The binder covers a mostly helical surface of a P27 family phage terminase small subunit, where nonpolar side chains lie among arginines and glutamates, beside the target's C-terminal loop. The binder is a 91-residue minibinder that meets this surface mainly through its N-terminal loop and first two helices. All structures and binding effects described here are model predictions, and experiments might show something different.

Target sequence: MTESKVVPFKSARPPSELSSEARKLWSEILADYEIDDAGGLAMLRQLCETLDRLRECQKALKADGLTVKGYRGQPRPHPLLKTESECRRQMLACYRALNLDPLE

Starting binder sequence: RKPSARLRKLMAEEVLYLLNKLINDDDDDDDDDDDDDEISSEIIKTVFSIAKSLVKSGGSELANEILEKLAVFANSDKGRKYRREIDEILQ

Predicted complex (target, then binder):
Amino acid sequence: MTESKVVPFKSARPPSELSSEARKLWSEILADYEIDDAGGLAMLRQLCETLDRLRECQKALKADGLTVKGYRGQPRPHPLLKTESECRRQMLACYRALNLDPLE
Amino acid sequence: RKPSARLRKLMAEEVLYLLNKLINDDDDDDDDDDDDDEISSEIIKTVFSIAKSLVKSGGSELANEILEKLAVFANSDKGRKYRREIDEILQ
């Protein structure tokens, strides 16, 4: 079987799971930056998926508050606070890997 | 080339979040989760590079907030070693 079945994306469509916000980001980045290699598209996918995860963390934190009750009723940091920090650092790494930081 | 307004806003959100985290880290040395908190010097310098570019673009309230947070970080214990890099951004 030849590689002709693996055709490069002519219109790199966003993954179907992405939120409306993440799909807009995908489209804007492709409109402004010419990303057509598989590695770059994988990084763009990761950036957009991480944005959605960050928004889920923010939503849960807003609903639950920044602390939860521990085993003995004492306040403890919400577990998603660490996840939020990880998402934000991961998004920054994606910005750098895709060369999205503004250079003039 | 310049990022779109949406991308610039996201970048500013990330920069401000990480700057606030760096500033507040001086107040709380709870090491329960510190091995996952890898705000390395490389990430910090990436924050400075993005902040410099966002500030250079000029004119936004986010840019002014970034400048304020950079000044606070530069005066913190952790930020002193980056003072020269921050001063270039602050002018």
């Amino acid at each position: 079987m030849t590689e002709s079945k693996v055709v490069p994306f002519k219109s790199a469509r966003p993954p179907s799971e992405l939120s409306s916000e993440a799909r807009k980001l995908w489209s804007e980045i492709l409109a402004d930056y010419e990303i057509d290699d598989a590695g770059g598209l994988a990084m763009l996918r990761q950036l957009c998926e991480t944005l959605d995860r960050l928004r889920e963390c923010q939503k849960a934190l807003k609903a639950d508050g920044l602390t939860v009750k521990g085993y003995r009723g004492q306040p403890r940091p919400h577990p998603l606070l660490k996840t939020e920090s990880e998402c934000r650092r991961q998004m920054l790494a994606c910005y750098r890997a895709l060369n999205l930081d503004p250079l003039e | 080339r310049k990022p779109s307004a949406r991308l610039r806003k996201l970048m500013a959100e990330e920069v401000l979040y990480l700057l606030n985290k760096l500033i507040n880290d001086d107040d709380d040395d709870d090491d329960d989760d510190d091995d996952d908190d890898e705000i390395s010097s490389e990430i910090i310098k990436t924050v400075f590079s993005i902040a410099k570019s966002l500030v250079k673009s000029g004119g936004s309230e986010l840019a002014n907030e970034i400048l304020e947070k950079l000044a606070v970080f530069a005066n913190s214990d952790k930020g002193r070693k980056y003072r020269r890099e921050i001063d270039e951004i602050l002018q």

The first mutant changes binder proline 3 to methionine and threonine 46 to histidine. Pro3, in the N-terminal loop, rests against target Pro102, and Thr46, in helix 2, against target Leu92 and Arg96. Predicted affinity is essentially unchanged, and the starting design is retained. Met3 only grazes target Asp32, Tyr33 and Leu100, His46 meets target Tyr95 and Arg96, and binder Glu42 gains a salt bridge to that arginine. Gains and losses may offset each other.

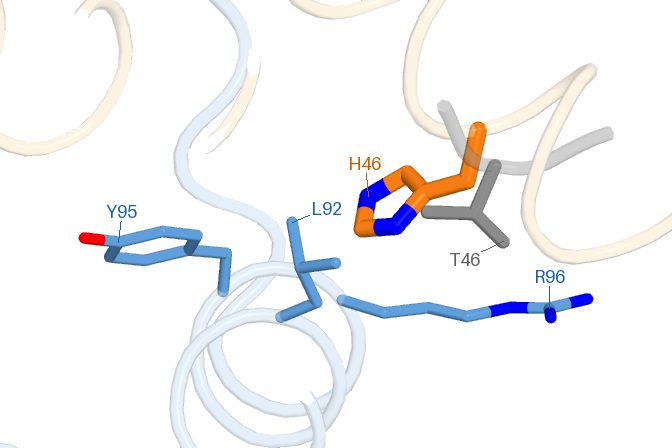
Threonine 46 to histidine, with the old side chain in gray, the new one in orange, and target Leu92, Tyr95 and Arg96 in blue. Each close-up shows one of several predicted models, with close polar atoms joined by dashes; the description keeps to bonds found in a majority of the models.

The next mutant changes aspartate 37 to phenylalanine, at a loop position that forms a salt bridge with target Arg89. The modelled interface holds about level, and the replacement is not kept. Phe37 lies against the same arginine, so ring packing may make up for the lost charge pair.

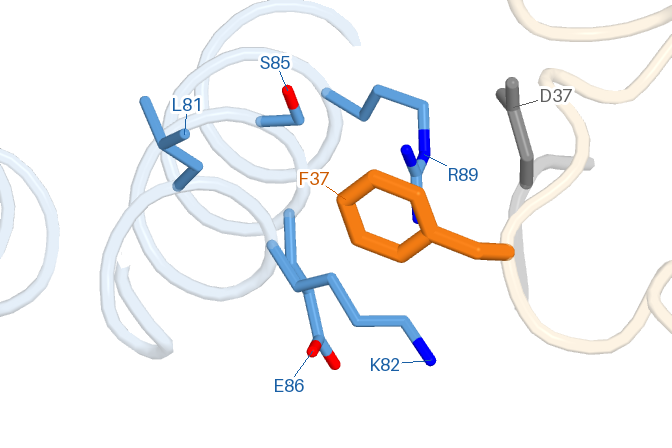
Aspartate 37 to phenylalanine, near target Lys82, Ser85 and Arg89.

In helix 1, leucine 10 to aspartate is paired with tyrosine 17 to phenylalanine. Leu10 contacts target Leu25 and Leu51, while Tyr17 lies along target Glu84, Ser85 and Arg88. This mutant underperforms the starting design in silico by a wide margin and cannot be placed reliably on the target. Burying a carboxylate between leucines is a likely cost, although loss of the tyrosine hydroxyl may contribute.

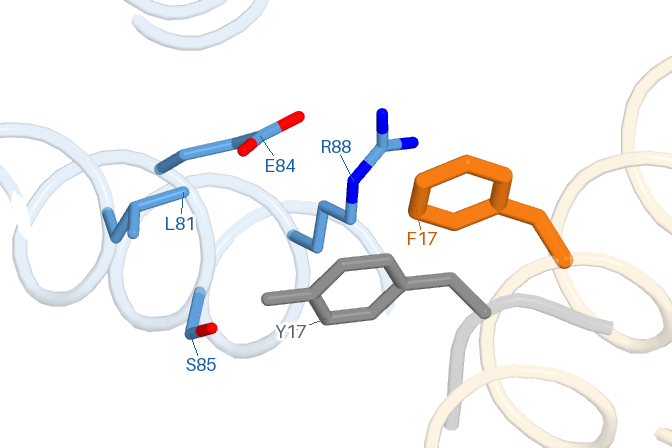
Tyrosine 17 to phenylalanine, with target Leu81, Glu84, Ser85 and Arg88.

Another mutant carries isoleucine 39 to alanine and serine 57 to aspartate. The loop residue Ile39 brushes target Arg89, and Ser57, in helix 2, has no consistent partner. Predicted affinity decreases. The bound arrangement becomes uncertain, which the sparse original contacts do not explain.

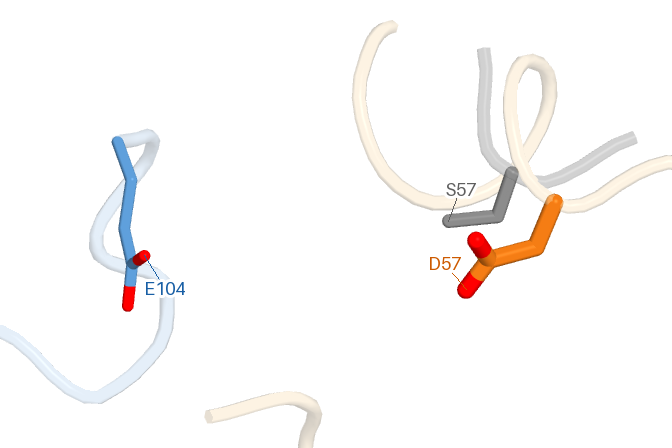
Serine 57 to aspartate, near target Glu104.

Proline 3 to alanine alters, on its own, the loop residue that sits against target Pro102. The replacement is predicted to stabilize the complex greatly, and this mutant becomes the best design so far. Ala3 retains the Pro102 contact, binder Arg1 gains a backbone hydrogen bond to target Glu104, and binder Ser4 and Leu7 gain packing against target Glu28 and Tyr33, respectively. Removing the proline ring frees the backbone and supplies an amide hydrogen, which probably helps the binder's N-terminus pair with the target's C-terminal loop.

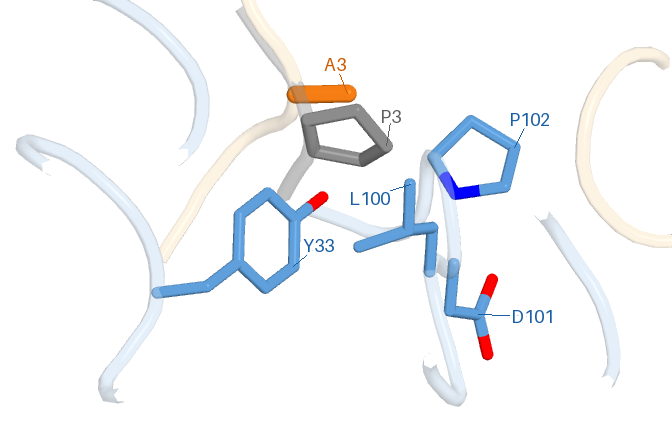
Proline 3 to alanine, with target Tyr33, Leu100, Asp101 and Pro102.

With Ala3 in place, helix 2 receives isoleucine 43 to threonine and serine 53 to valine. Ile43 lightly contacts target Arg89 and Leu92, while Ser53 hydrogen bonds to target Asp101 and lies against Pro102. The modelled interface deteriorates sharply, leaving no dependable binding geometry. A branched valine may crowd the target loop, and threonine offers less nonpolar surface, but the effects cannot be separated.

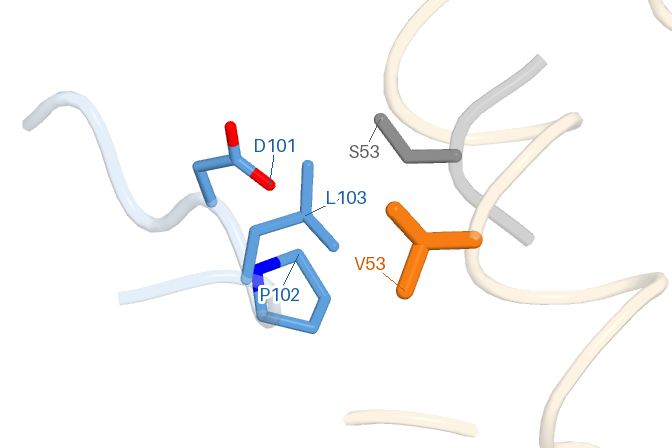
Serine 53 to valine, beside target Asp101, Pro102 and Leu103.

Alanine 3 to isoleucine enlarges the side chain next to target Pro102. Predicted affinity decreases, so Ala3 stays. Ile3 makes only glancing contact with target Asp32 and Tyr33, and binder Arg1 loses its backbone hydrogen bond to target Glu104. The bulkier residue appears to displace the N-terminus from the target loop, consistent with the similar location of Met3 earlier.

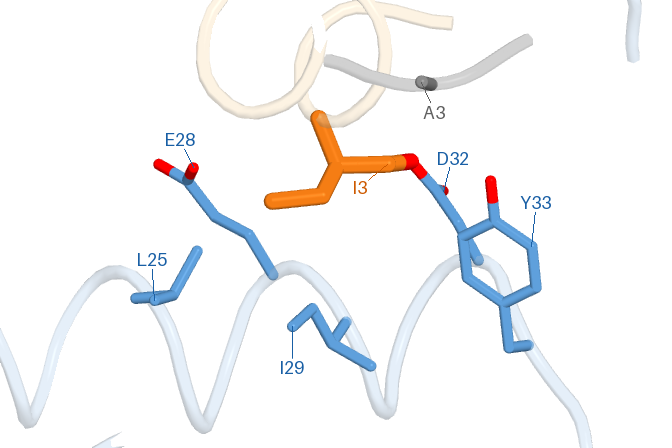
Alanine 3 to isoleucine, with the old binder laid onto the new pose, near target Ile29, Asp32 and Tyr33.

The following mutant combines valine 47 to isoleucine with serine 53 to glycine, both in helix 2. Val47 just reaches target Leu92, and Ser53 engages target Asp101 and Pro102. The mutant outperforms the best design so far in silico, and both replacements are carried forward. Ile47 now sits against Leu92, while Gly53 gives up the hydrogen bond and only skims the target loop. Binder Arg1 and Leu18 add contacts with target Glu104 and Arg88, respectively. The longer isoleucine may fill a gap, or glycine may make room for the loop, or both.

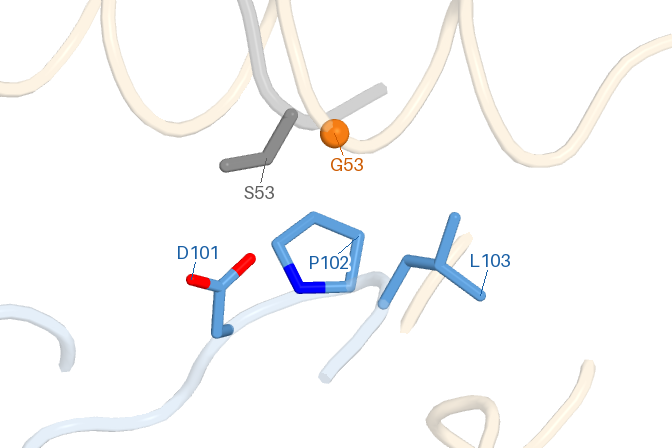
Serine 53 to glycine, beside target Asp101, Pro102 and Leu103.

Lysine 2 to leucine is then tested with leucine 54 to asparagine. Lys2, in the N-terminal loop, contacts target Leu103, and Leu54, in helix 2, contacts target Pro102. The pair is predicted to destabilize the complex severely. Leu2 still meets Leu103, but Asn54 has no lasting contact, and binder Ala3 loses both its packing and its backbone hydrogen bond with Pro102. Leu54 may help hold that proline in place, though neither replacement is tested alone.

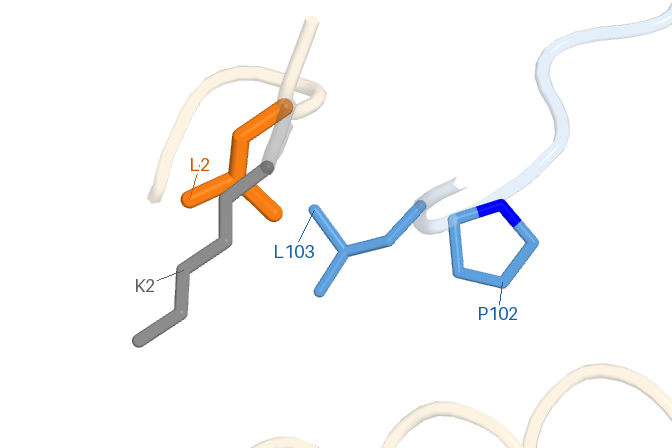
Lysine 2 to leucine, with target Pro102 and Leu103.

The next mutant changes arginine 1 to leucine and leucine 7 to isoleucine. Arg1 hydrogen bonds to the backbones of target Asp32 and Glu104, while Leu7, in helix 1, nestles among target Leu25, Ile29 and Tyr95. Predicted affinity decreases steeply. Leu1 lies against target Tyr33, Ile7 no longer reaches Tyr95, and binder Ala3 shifts its backbone hydrogen bond from target Pro102 to Asp101. The N-terminus seems to slip into a less favorable alignment, to which either replacement could contribute.

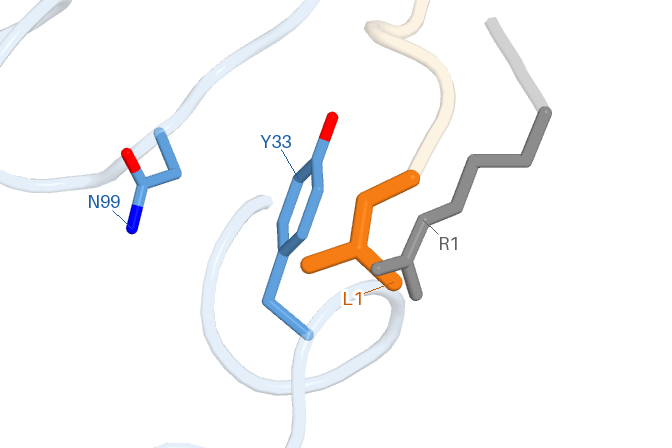
Arginine 1 to leucine, with the old binder laid onto the new pose, near target Tyr33 and Asn99.

Leucine 18 to glutamine and threonine 46 to tryptophan both alter neighbors of target Leu92. Leu18, in helix 1, also contacts target Arg88 and Arg89. The modelled interface deteriorates greatly, and the binder's placement becomes unreliable. A polar amide may cover Leu92 poorly, and the tryptophan may be too large for the space.

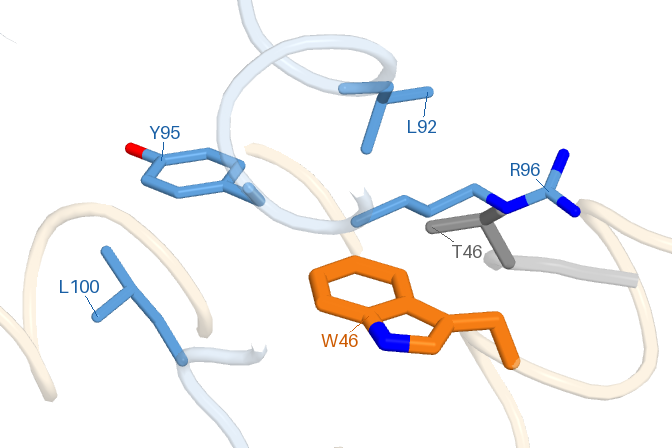
Threonine 46 to tryptophan, with target Leu92, Tyr95, Arg96 and Leu100.

Leucine 18 to methionine revisits the position over target Arg88, Arg89 and Leu92. This mutant performs about as well in silico as the best design so far, which keeps Leu18. Met18 has the same partners, suggesting that either nonpolar side chain can cover the leucine and the arginine stems.

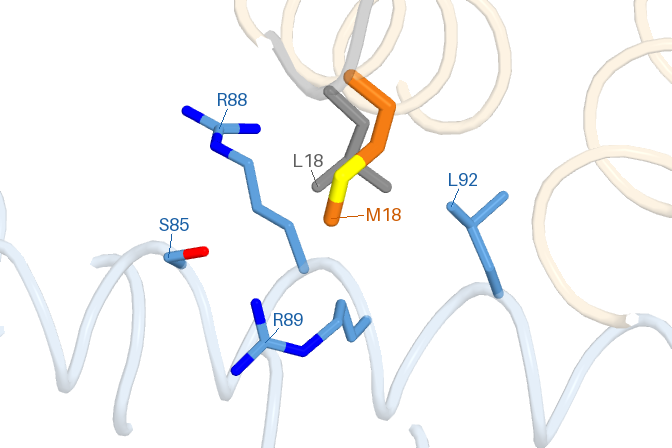
Leucine 18 to methionine, with target Ser85, Arg88, Arg89 and Leu92.

In helix 2, glutamate 42 to proline accompanies lysine 56 to asparagine. The original residues make marginal contact with target Arg96 and Leu103, respectively. The pair is predicted to destabilize the complex. Both marginal contacts persist, while binder Arg1 loses its packing against target Glu104. The contacts explain little here, although proline could disturb the helix.

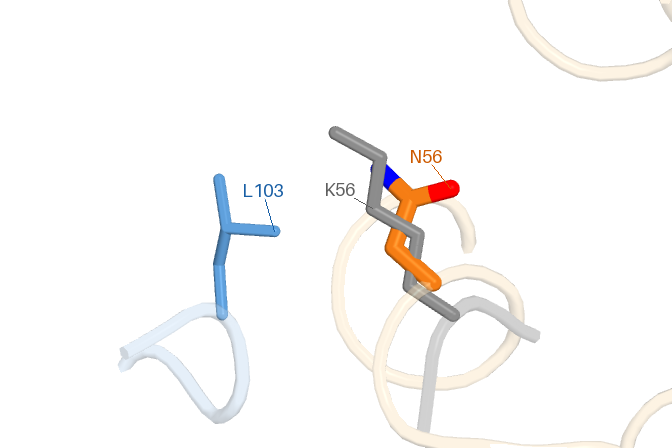
Lysine 56 to asparagine, near target Leu103.

Arginine 6 to tryptophan changes a helix 1 residue that forms a salt bridge with target Glu28 and lies against Leu25 and the like-charged Lys24. Predicted affinity decreases by a large amount. Trp6 keeps those neighbors but cannot form the salt bridge, and binder Arg1, Ser4 and Leu7 also lose interactions. The charge pair probably anchors this end of the helix, outweighing any repulsion from Lys24.

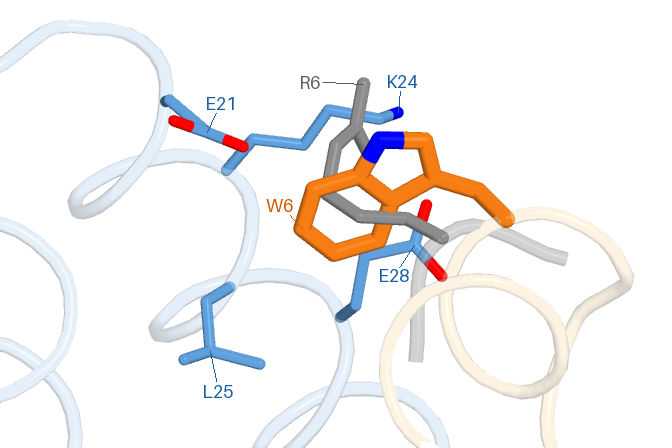
Arginine 6 to tryptophan, with target Glu21, Lys24, Leu25 and Glu28.

Further along helix 1, leucine 10 to isoleucine is combined with glutamate 14 to aspartate. Leu10 contacts target Leu25 and Leu51, and Glu14 lies against target Arg88, Met91 and Leu92. The modelled interface improves, and both replacements join the best design so far. Each new residue keeps these partners, and Asp14 adds a salt bridge to Arg88 and a hydrogen bond to target Tyr95, although binder Leu7 and Ile50 lose contact with that tyrosine. The shorter acid may position its carboxylate better, but its effect is not isolated from that of Ile10.

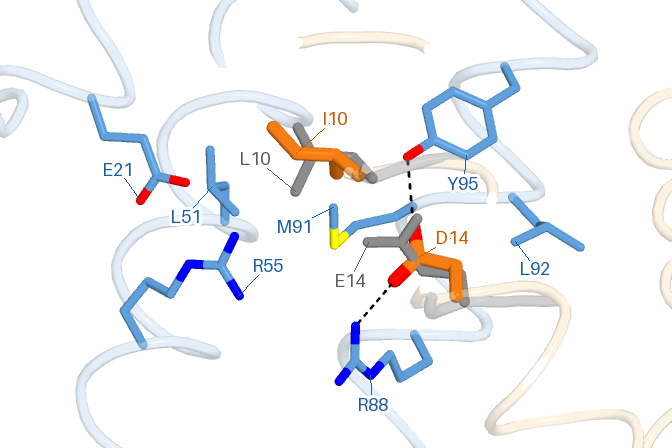
Glutamate 14 to aspartate and leucine 10 to isoleucine, with target Leu51, Arg88, Met91, Leu92 and Tyr95.

Lysine 45 to glutamate reverses a charge in helix 2, at a position with no persistent target contact. Predicted affinity stays about the same, and Lys45 is retained. Glu45 also finds no partner, which probably explains the indifference.

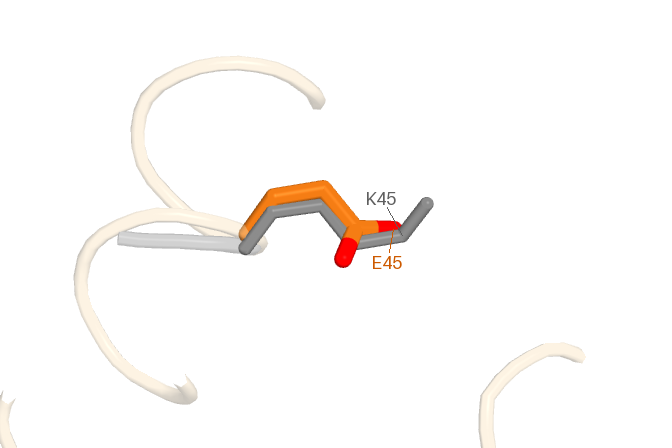
Lysine 45 to glutamate, with no target residue close enough to be drawn.

Isoleucine 50 to phenylalanine is tested with lysine 81 to leucine. Ile50, in helix 2, contacts target Pro102, while the loop residue Lys81 has no regular partner on the target. The mutant underperforms the best design so far in silico. Phe50 spreads over target Leu92, Tyr95, Arg96 and Pro102, but binder Ser4 and Asp14 lose some packing, and binder Asp34 loses a salt bridge to target Lys82. The ring may shift the binder at the expense of other contacts, although Leu81 could also matter.

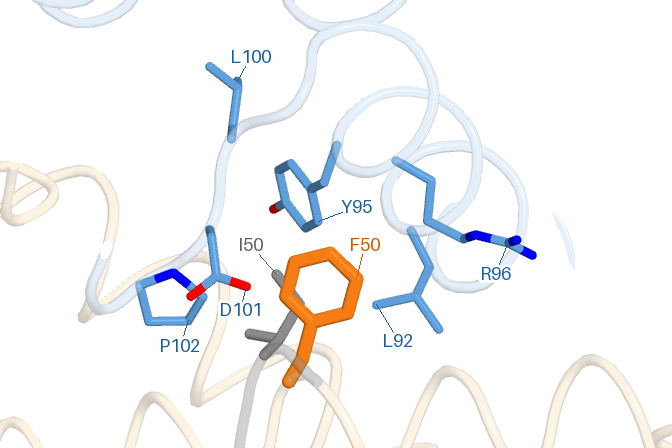
Isoleucine 50 to phenylalanine, with target Leu92, Tyr95, Arg96 and Pro102.

The best design overall carries proline 3 to alanine, leucine 10 to isoleucine, glutamate 14 to aspartate, valine 47 to isoleucine and serine 53 to glycine. It far outperforms the starting design in silico, and its interface is predicted with confidence.

Final binder sequence: RKASARLRKIMAEDVLYLLNKLINDDDDDDDDDDDDDEISSEIIKTIFSIAKGLVKSGGSELANEILEKLAVFANSDKGRKYRREIDEILQ

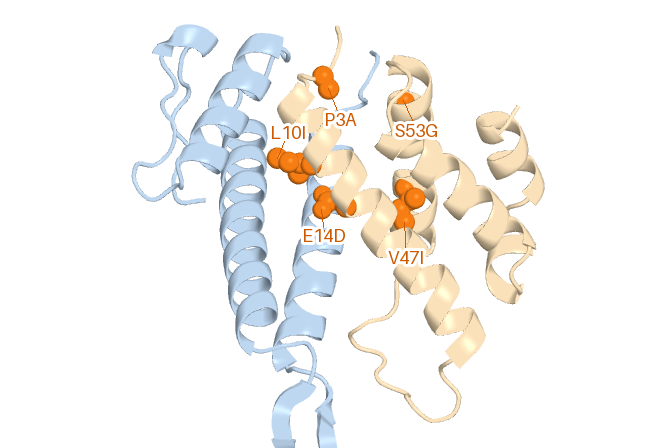
The whole final complex, with the target in pale blue, the binder in pale orange, and side chains that differ from the start as orange spheres.

For this target, the predictions favor a binder whose N-terminus pairs backbone to backbone with target Pro102 and Glu104, using Arg1 and a small alanine at position 3. They favor medium-sized nonpolar side chains at binder positions 7 and 10 over target Leu25, at 18, 43 and 47 around target Leu92, and at 11, 50 and 54 around target Pro102, with a small residue at 53. Complementary charges border these patches: binder Arg6 meets target Glu28, and binder Glu13, Asp14, Asp37 and Glu42 meet target Arg55, Arg88, Arg89 and Arg96, although position 37 also tolerates phenylalanine.

The predictions disfavor proline or isoleucine at binder position 3 and tryptophan in place of Arg6. Less certainly, because the evidence comes from paired replacements, they also argue against polar residues at positions 10, 18, 43 and 54, tryptophan at 46, phenylalanine at 50, valine at 53 and proline at 42.